# Nanobody variants against a DUF4258 domain-containing protein from Cyanophyceae

Target sequence: MPIDFPYILTNHARKRIMQRGISLDWIVRVLENPDHEEADAEDPELFKAWGYIPESGDRVVCVVYNETTDPWRIVTAYFDRAPWDR

Starting nanobody, numbered sequentially along the chain: QVQLVESGGGLVQAGGSLRLSCAASRRIFRRRPLAWFRQAPGKEREFVAKIGRILGTATYGDSVKGRFTISRDNAEYLVYLQMDSLKPEDTAVYYCAADKRGSRGRSPEDAYYWGQGTQVTVSS

All structures were predicted, and every binding outcome was inferred from them rather than measured.

## Variant 1

With Arg31 to Thr (CDR1), Ile54 to Leu (CDR2) and Arg104 to Lys (CDR3), the predicted hold on the target tightened. Thr31 gave up a salt bridge to target Glu67. Leu54 traded contact with target Pro6 for helical Leu31 and Glu32, still touching Tyr7. Lys104 left target Trp84 but kept the Asp35 salt bridge, lay against Asn33 and Pro34, and hydrogen-bonded to the Asn33 backbone. No mutation could be credited individually, and all three entered the parent sequence.

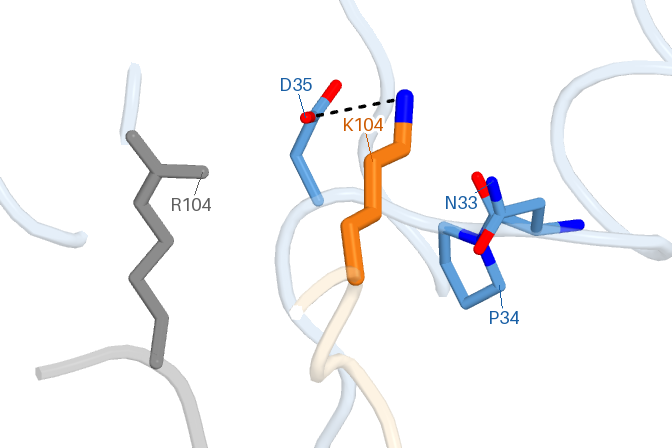
Arg104 to Lys near target Asn33, Pro34 and Asp35, with the old binder overlaid on the new pose (old side chain gray, new orange, target residues blue). The close-ups each come from a single predicted structure, whose polar contacts are dashed; the discussion ignores those that don't recur across predictions.

## Variant 2

Once Tyr112 to Glu was made in CDR3, the binder was predicted to grip about as tightly as the parent sequence. Neither side chain touched the target consistently. Elsewhere, binder Arg53 lost contact with target Pro34, and binder Arg101 lost a hydrogen bond to target Tyr65, at no apparent cost. The mutation was not retained.

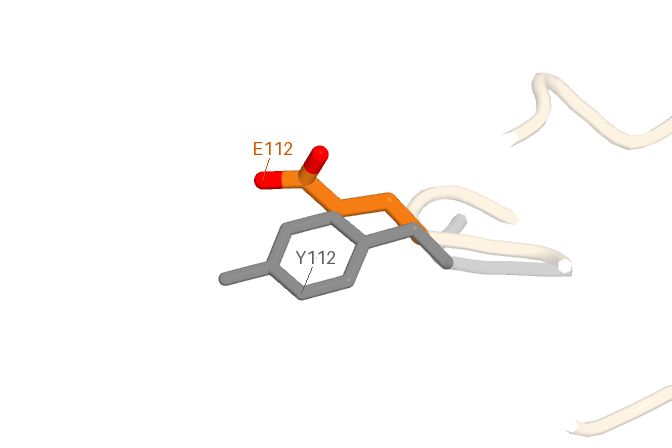
Tyr112 to Glu, with no target residue near enough to be drawn.

## Variant 3

Arg53 to Asn and Thr57 to Ser (CDR2), with Arg101 to Gly (CDR3), amounted to a large predicted loss for binding. The variant could not be placed reliably. In the parent sequence, both arginines formed salt bridges with target Glu37, Arg101 also paired with Glu67, and Thr57 hydrogen-bonded to Glu32. Removing positive charge from this acidic surface was a plausible cause, and the variant was discarded.

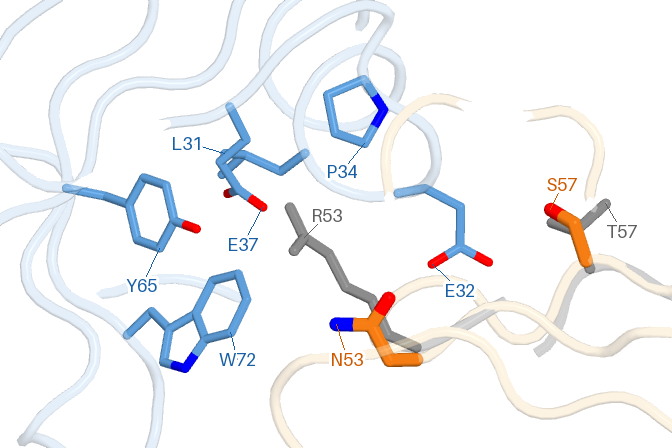
Arg53 to Asn and Thr57 to Ser, overlaid on the earlier pose near target Leu31, Glu32, Glu37 and Trp72.

## Variant 4

With Thr57 to Ala (CDR2), Arg101 to Ser and Ser103 to Arg (CDR3), predicted binding came out far weaker than for the parent sequence. The pose shifted. Ala57 lacked the hydroxyl that had bonded to target Glu32. Ser101 made only a backbone hydrogen bond with target Glu37, losing arginine's salt bridges and its contact with Phe47. Arg103 rested against target Trp84, and binder Arg32 paired with Glu37, but these apparently did not compensate. The parent sequence was kept.

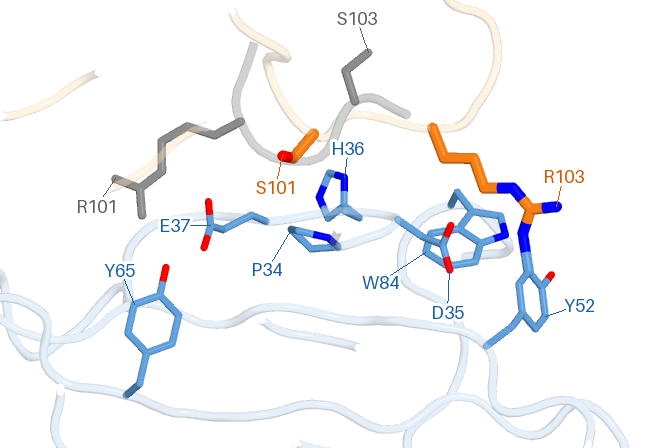
Arg101 to Ser and Ser103 to Arg near target Asp35, Glu37, Tyr65 and Trp84.

## Variant 5

For Thr31 to Leu in CDR1, binding was expected to fall sharply. No dependable complex was obtained, although Thr31 had only grazed target Glu67 and Trp72. A branched hydrophobic group may have fitted poorly beside the glutamate, but such light contacts did not explain so large an effect. Thr31 was retained.

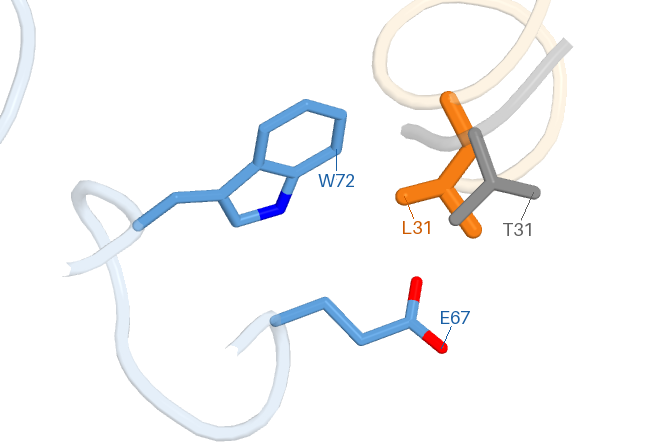
Thr31 to Leu beside target Glu67 and Trp72.

## Variant 6

Arg53 to Met (CDR2), Arg101 to Lys and Gly102 to Arg (CDR3) were predicted to strongly disfavor complex formation. The binding mode became uncertain. Methionine could not reproduce the Arg53 salt bridge to target Glu37, and lysine kept the charge without arginine's flat, hydrogen-bonding guanidinium group. Arg102 may also have crowded the target stretch from Pro34 to Glu37, which glycine had skimmed. None was carried forward.

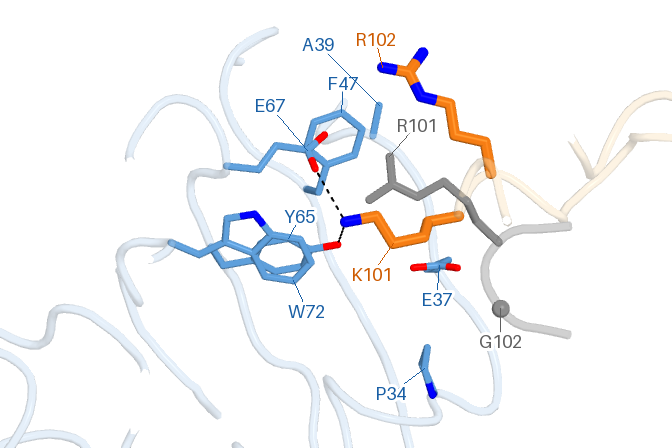
Arg101 to Lys and Gly102 to Arg near target Pro34, Glu37, Phe47 and Glu67.

## Variant 7

With Arg53 to Tyr (CDR2), Gly102 to Asn and Lys104 to Asp (CDR3), the predicted hold loosened greatly. No reliable placement emerged. The mutations removed the cations paired with target Glu37 and Asp35, on a strand where Asp104 would probably have met repulsion. The effect of Asn102 could not be separated, and the parent sequence stood.

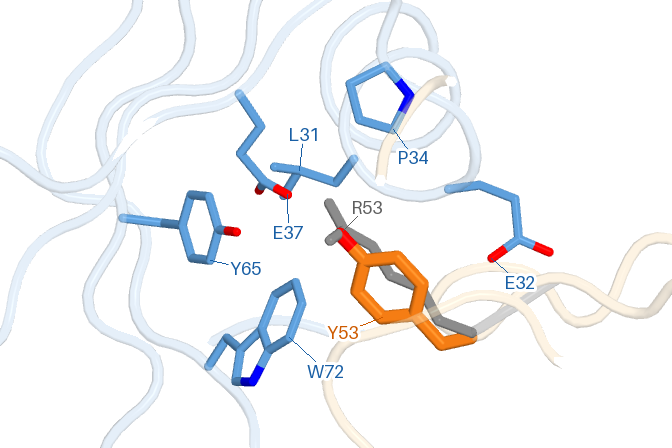
Arg53 to Tyr, overlaid on the earlier pose near target Leu31, Glu32, Glu37 and Trp72.

## Variant 8

Once Leu55 to Arg (CDR2) and Lys104 to Arg (CDR3) were made, the binder was predicted to grip far more loosely than the parent sequence. Arg55 stayed against target Val28 and Glu32 and gained a salt bridge to Asp25. Arg104, however, only brushed target Asp35, losing lysine's salt bridge and contacts with Asn33 and Pro34. Binder Arg53 also lost its backbone hydrogen bond to target Glu32. Arg104 had paired with Asp35 in the starting design, so its behavior seemed to depend on context. The variant was dropped.

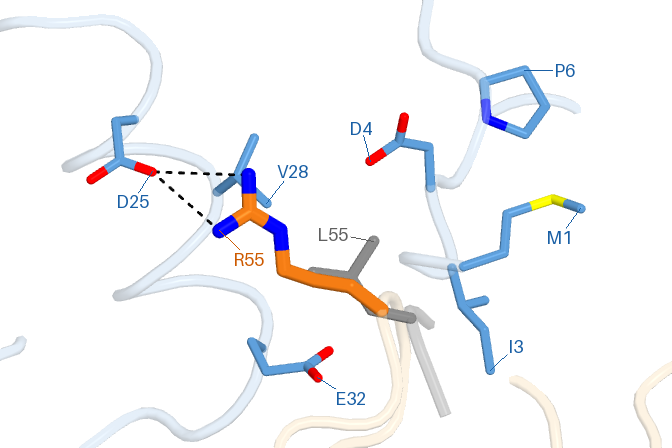
Leu55 to Arg near target Pro6, Asp25, Val28 and Glu32.

## Variant 9

Thr31 to Tyr in CDR1 represented a predicted loss for binding. The tyrosine hydrogen-bonded to target Asp70 and lay against Trp72, and backbone hydrogen bonds returned elsewhere. However, neighboring binder Arg30 lost its contacts with target Asp70 and the Thr69 backbone, and binder Lys104 lost its bond to target Asn33. Like leucine, tyrosine may have been too bulky a hydrophobic group for this site. Thr31 stayed.

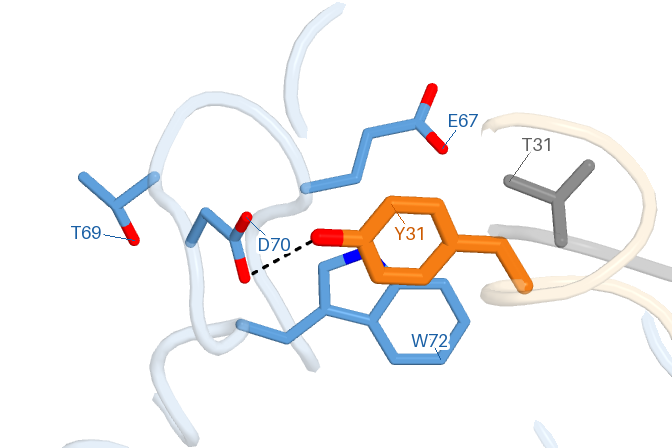
Thr31 to Tyr beside target Glu67, Thr69, Asp70 and Trp72.

## Variant 10

With Arg30 to Ser (CDR1) and Leu55 to Ile (CDR2), predicted binding came out weaker than for the parent sequence. Arg30 had hydrogen-bonded to the target loop backbone at Glu67 and Thr69 and rested on Asp70, whereas the short serine merely grazed Trp72. Ile55, which branches nearer the backbone than leucine, kept target Glu32 but lost Val28. Either loss could have mattered, and neither mutation was kept.

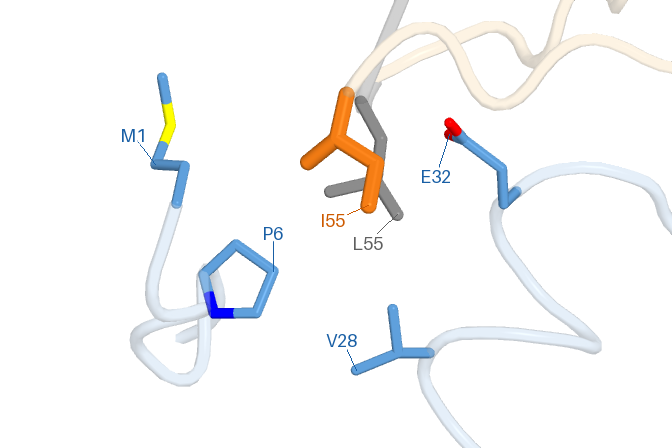
Leu55 to Ile near target Pro6, Val28 and Glu32.

## Variant 11

For Asp99 to Leu in CDR3, binding was expected to rise. Neither residue made lasting contact with the target, and some contacts elsewhere disappeared, so the contacts did not explain the gain. Removing a negative charge may have suited the acidic target surface, or leucine may have steadied the loop. Leu99 joined the parent sequence.

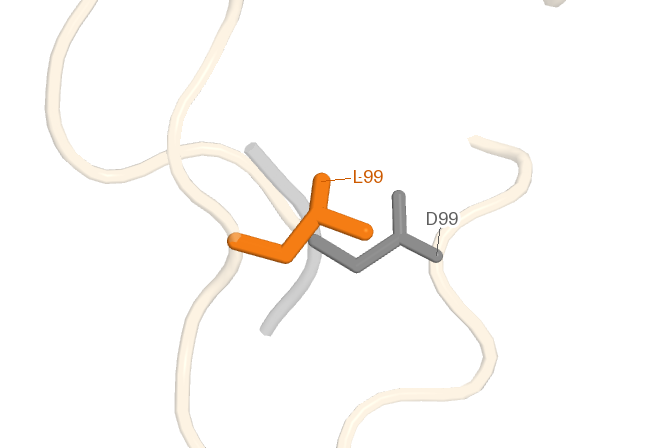
Asp99 to Leu, with no target residue within drawing range.

## Variant 12

Pro33 to Asn in CDR1 was predicted to leave complex formation essentially unaffected. Proline had made no steady contact, whereas the new asparagine hydrogen-bonded to the backbone of target Glu32. Binder Thr57 meanwhile stopped resting against Glu32, possibly offsetting that bond. The parent sequence was unchanged.

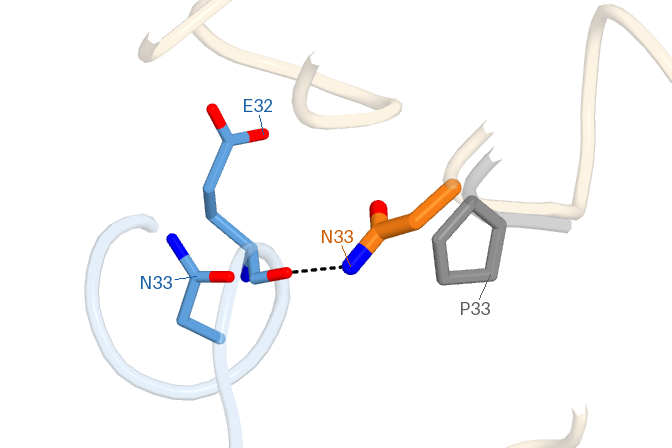
Pro33 to Asn beside target Glu32 and Asn33.

## Variant 13

With Pro33 to Asn (CDR1) and Tyr112 to Glu (CDR3) together, the predicted hold tightened. The binder's Asn33 now hydrogen-bonded to the target's Asn33 as well as to the Glu32 backbone, while Glu112 remained without steady contact. Each mutation had been neutral alone, although Glu112 had been tested before Leu99 was present. The gain therefore appeared to need the combination, with Glu112 perhaps acting indirectly. Both were carried forward.

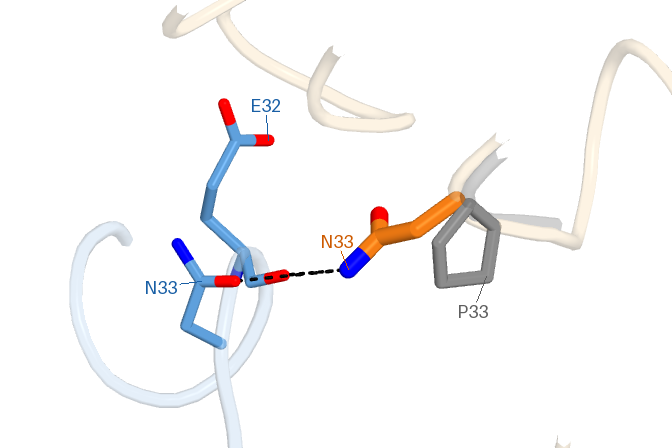
Pro33 to Asn with target Glu32 and Asn33.

## Variant 14

Once Arg53 to Leu, Leu54 to Tyr (CDR2) and Arg101 to Lys (CDR3) were made, the binder was predicted to grip far more loosely than the parent sequence. Its position could not be established. Both arginines serving target Glu37 had been replaced, and tyrosine may have overfilled the space where Leu54 met target Leu31, Glu32 and Trp72. The variant was not retained.

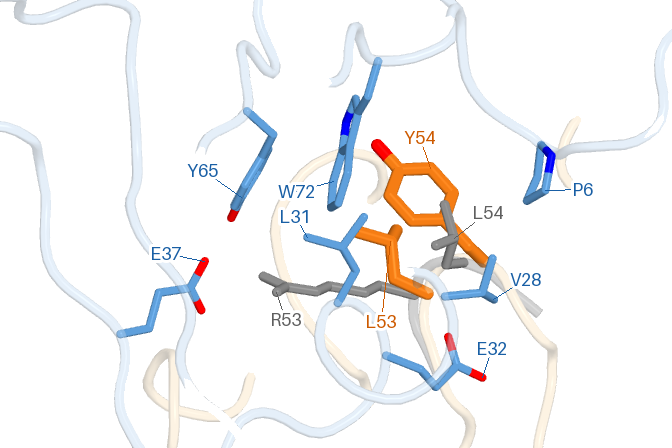
Leu54 to Tyr and Arg53 to Leu, overlaid on the earlier pose near target Leu31, Glu32, Glu37 and Trp72.

## Variant 15

Gly52 to Asn and Arg53 to Tyr (CDR2), with Arg101 to Asn (CDR3), constituted a large predicted loss for binding. No trustworthy complex resulted. The neutral replacements at 53 and 101 could not form salt bridges with target Glu37, and Asn52 added a side chain where glycine had lightly touched target Glu32. The parent sequence was kept.

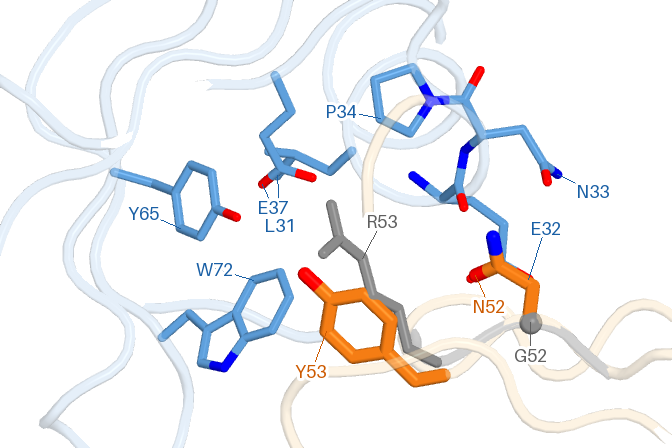
Arg53 to Tyr and Gly52 to Asn, overlaid on the earlier pose near target Glu32, Asn33, Glu37 and Trp72.

## Variant 16

With Arg30 to Gln (CDR1), Leu54 to Ala and Leu55 to Met (CDR2), predicted binding came out weaker than for the parent sequence. Gln30 lost the salt bridge to target Asp70 and the hydrogen bond to the Thr69 backbone. The smaller Ala54 no longer reached target Trp72, whereas Met55 preserved leucine's contacts with Val28 and Glu32. The first two mutations thus seemed the likelier causes, and none was adopted.

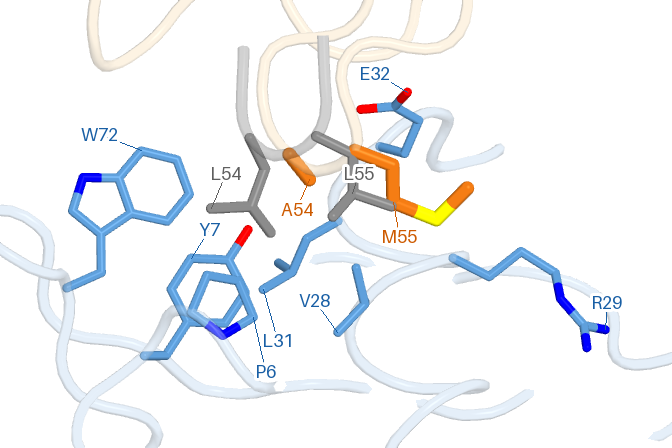
Leu54 to Ala and Leu55 to Met near target Val28, Leu31, Glu32 and Trp72.

## Variant 17

For Gly52 to Asp, Arg53 to Leu and Leu55 to Ile, all in CDR2, binding was expected to fall steeply. The binder could not be positioned with confidence. Asp52 would have placed a negative charge near target Glu32, Leu53 could not pair with Glu37, and Ile55 had previously failed to reach Val28. The variant was discarded.

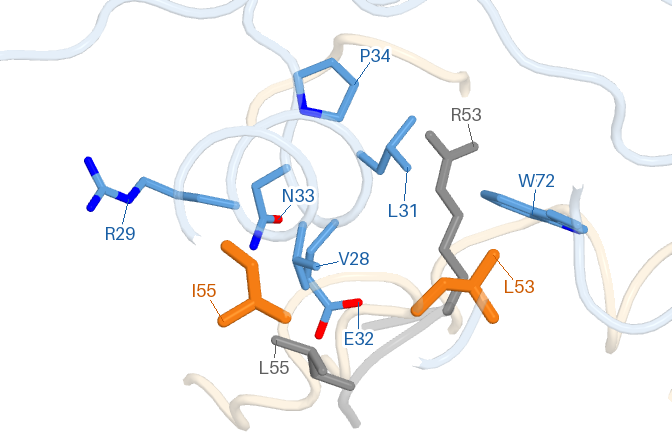
Arg53 to Leu and Leu55 to Ile, overlaid on the earlier pose near target Val28, Leu31, Glu32 and Trp72.

## Final design and target preferences

Variant 13 was the best overall, with a confidently modelled interface and far stronger predicted binding than the starting nanobody. It carried Thr31, Asn33, Leu54, Leu99, Lys104 and Glu112.

Final sequence: QVQLVESGGGLVQAGGSLRLSCAASRRIFRTRNLAWFRQAPGKEREFVAKIGRLLGTATYGDSVKGRFTISRDNAEYLVYLQMDSLKPEDTAVYYCAALKRGSKGRSPEDAEYWGQGTQVTVSS

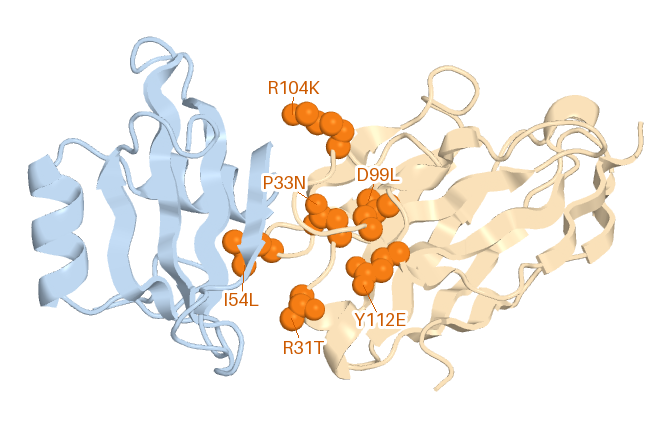
The final complex, with the target pale blue, the binder pale orange and side chains differing from the start as orange spheres.

The predictions favored long, positively charged binder side chains facing the target's acidic residues: Arg53 and Arg101 at Glu37, Arg101 also at Glu67, Arg26 and Arg30 at Asp70, and Lys104 at Asp35. Every variant replacing Arg53 or Arg101 fared far worse, although neither was mutated alone.

Target Glu32 anchored CDR2 through hydrogen bonds from the backbone of binder residues 53 to 57 and the Thr57 hydroxyl. Around it, the predictions favored leucines at binder positions 54 and 55, covering target Val28, Leu31 and Trp72. They also favored the small, polar Thr31, Leu99 over aspartate, and binder Asn33 when accompanied by Glu112.

The predictions argued against leucine or tyrosine at binder position 31 and, less directly, against shortening Arg30, enlarging Gly52 or Gly102, or placing acidic side chains opposite target Glu32 and Asp35.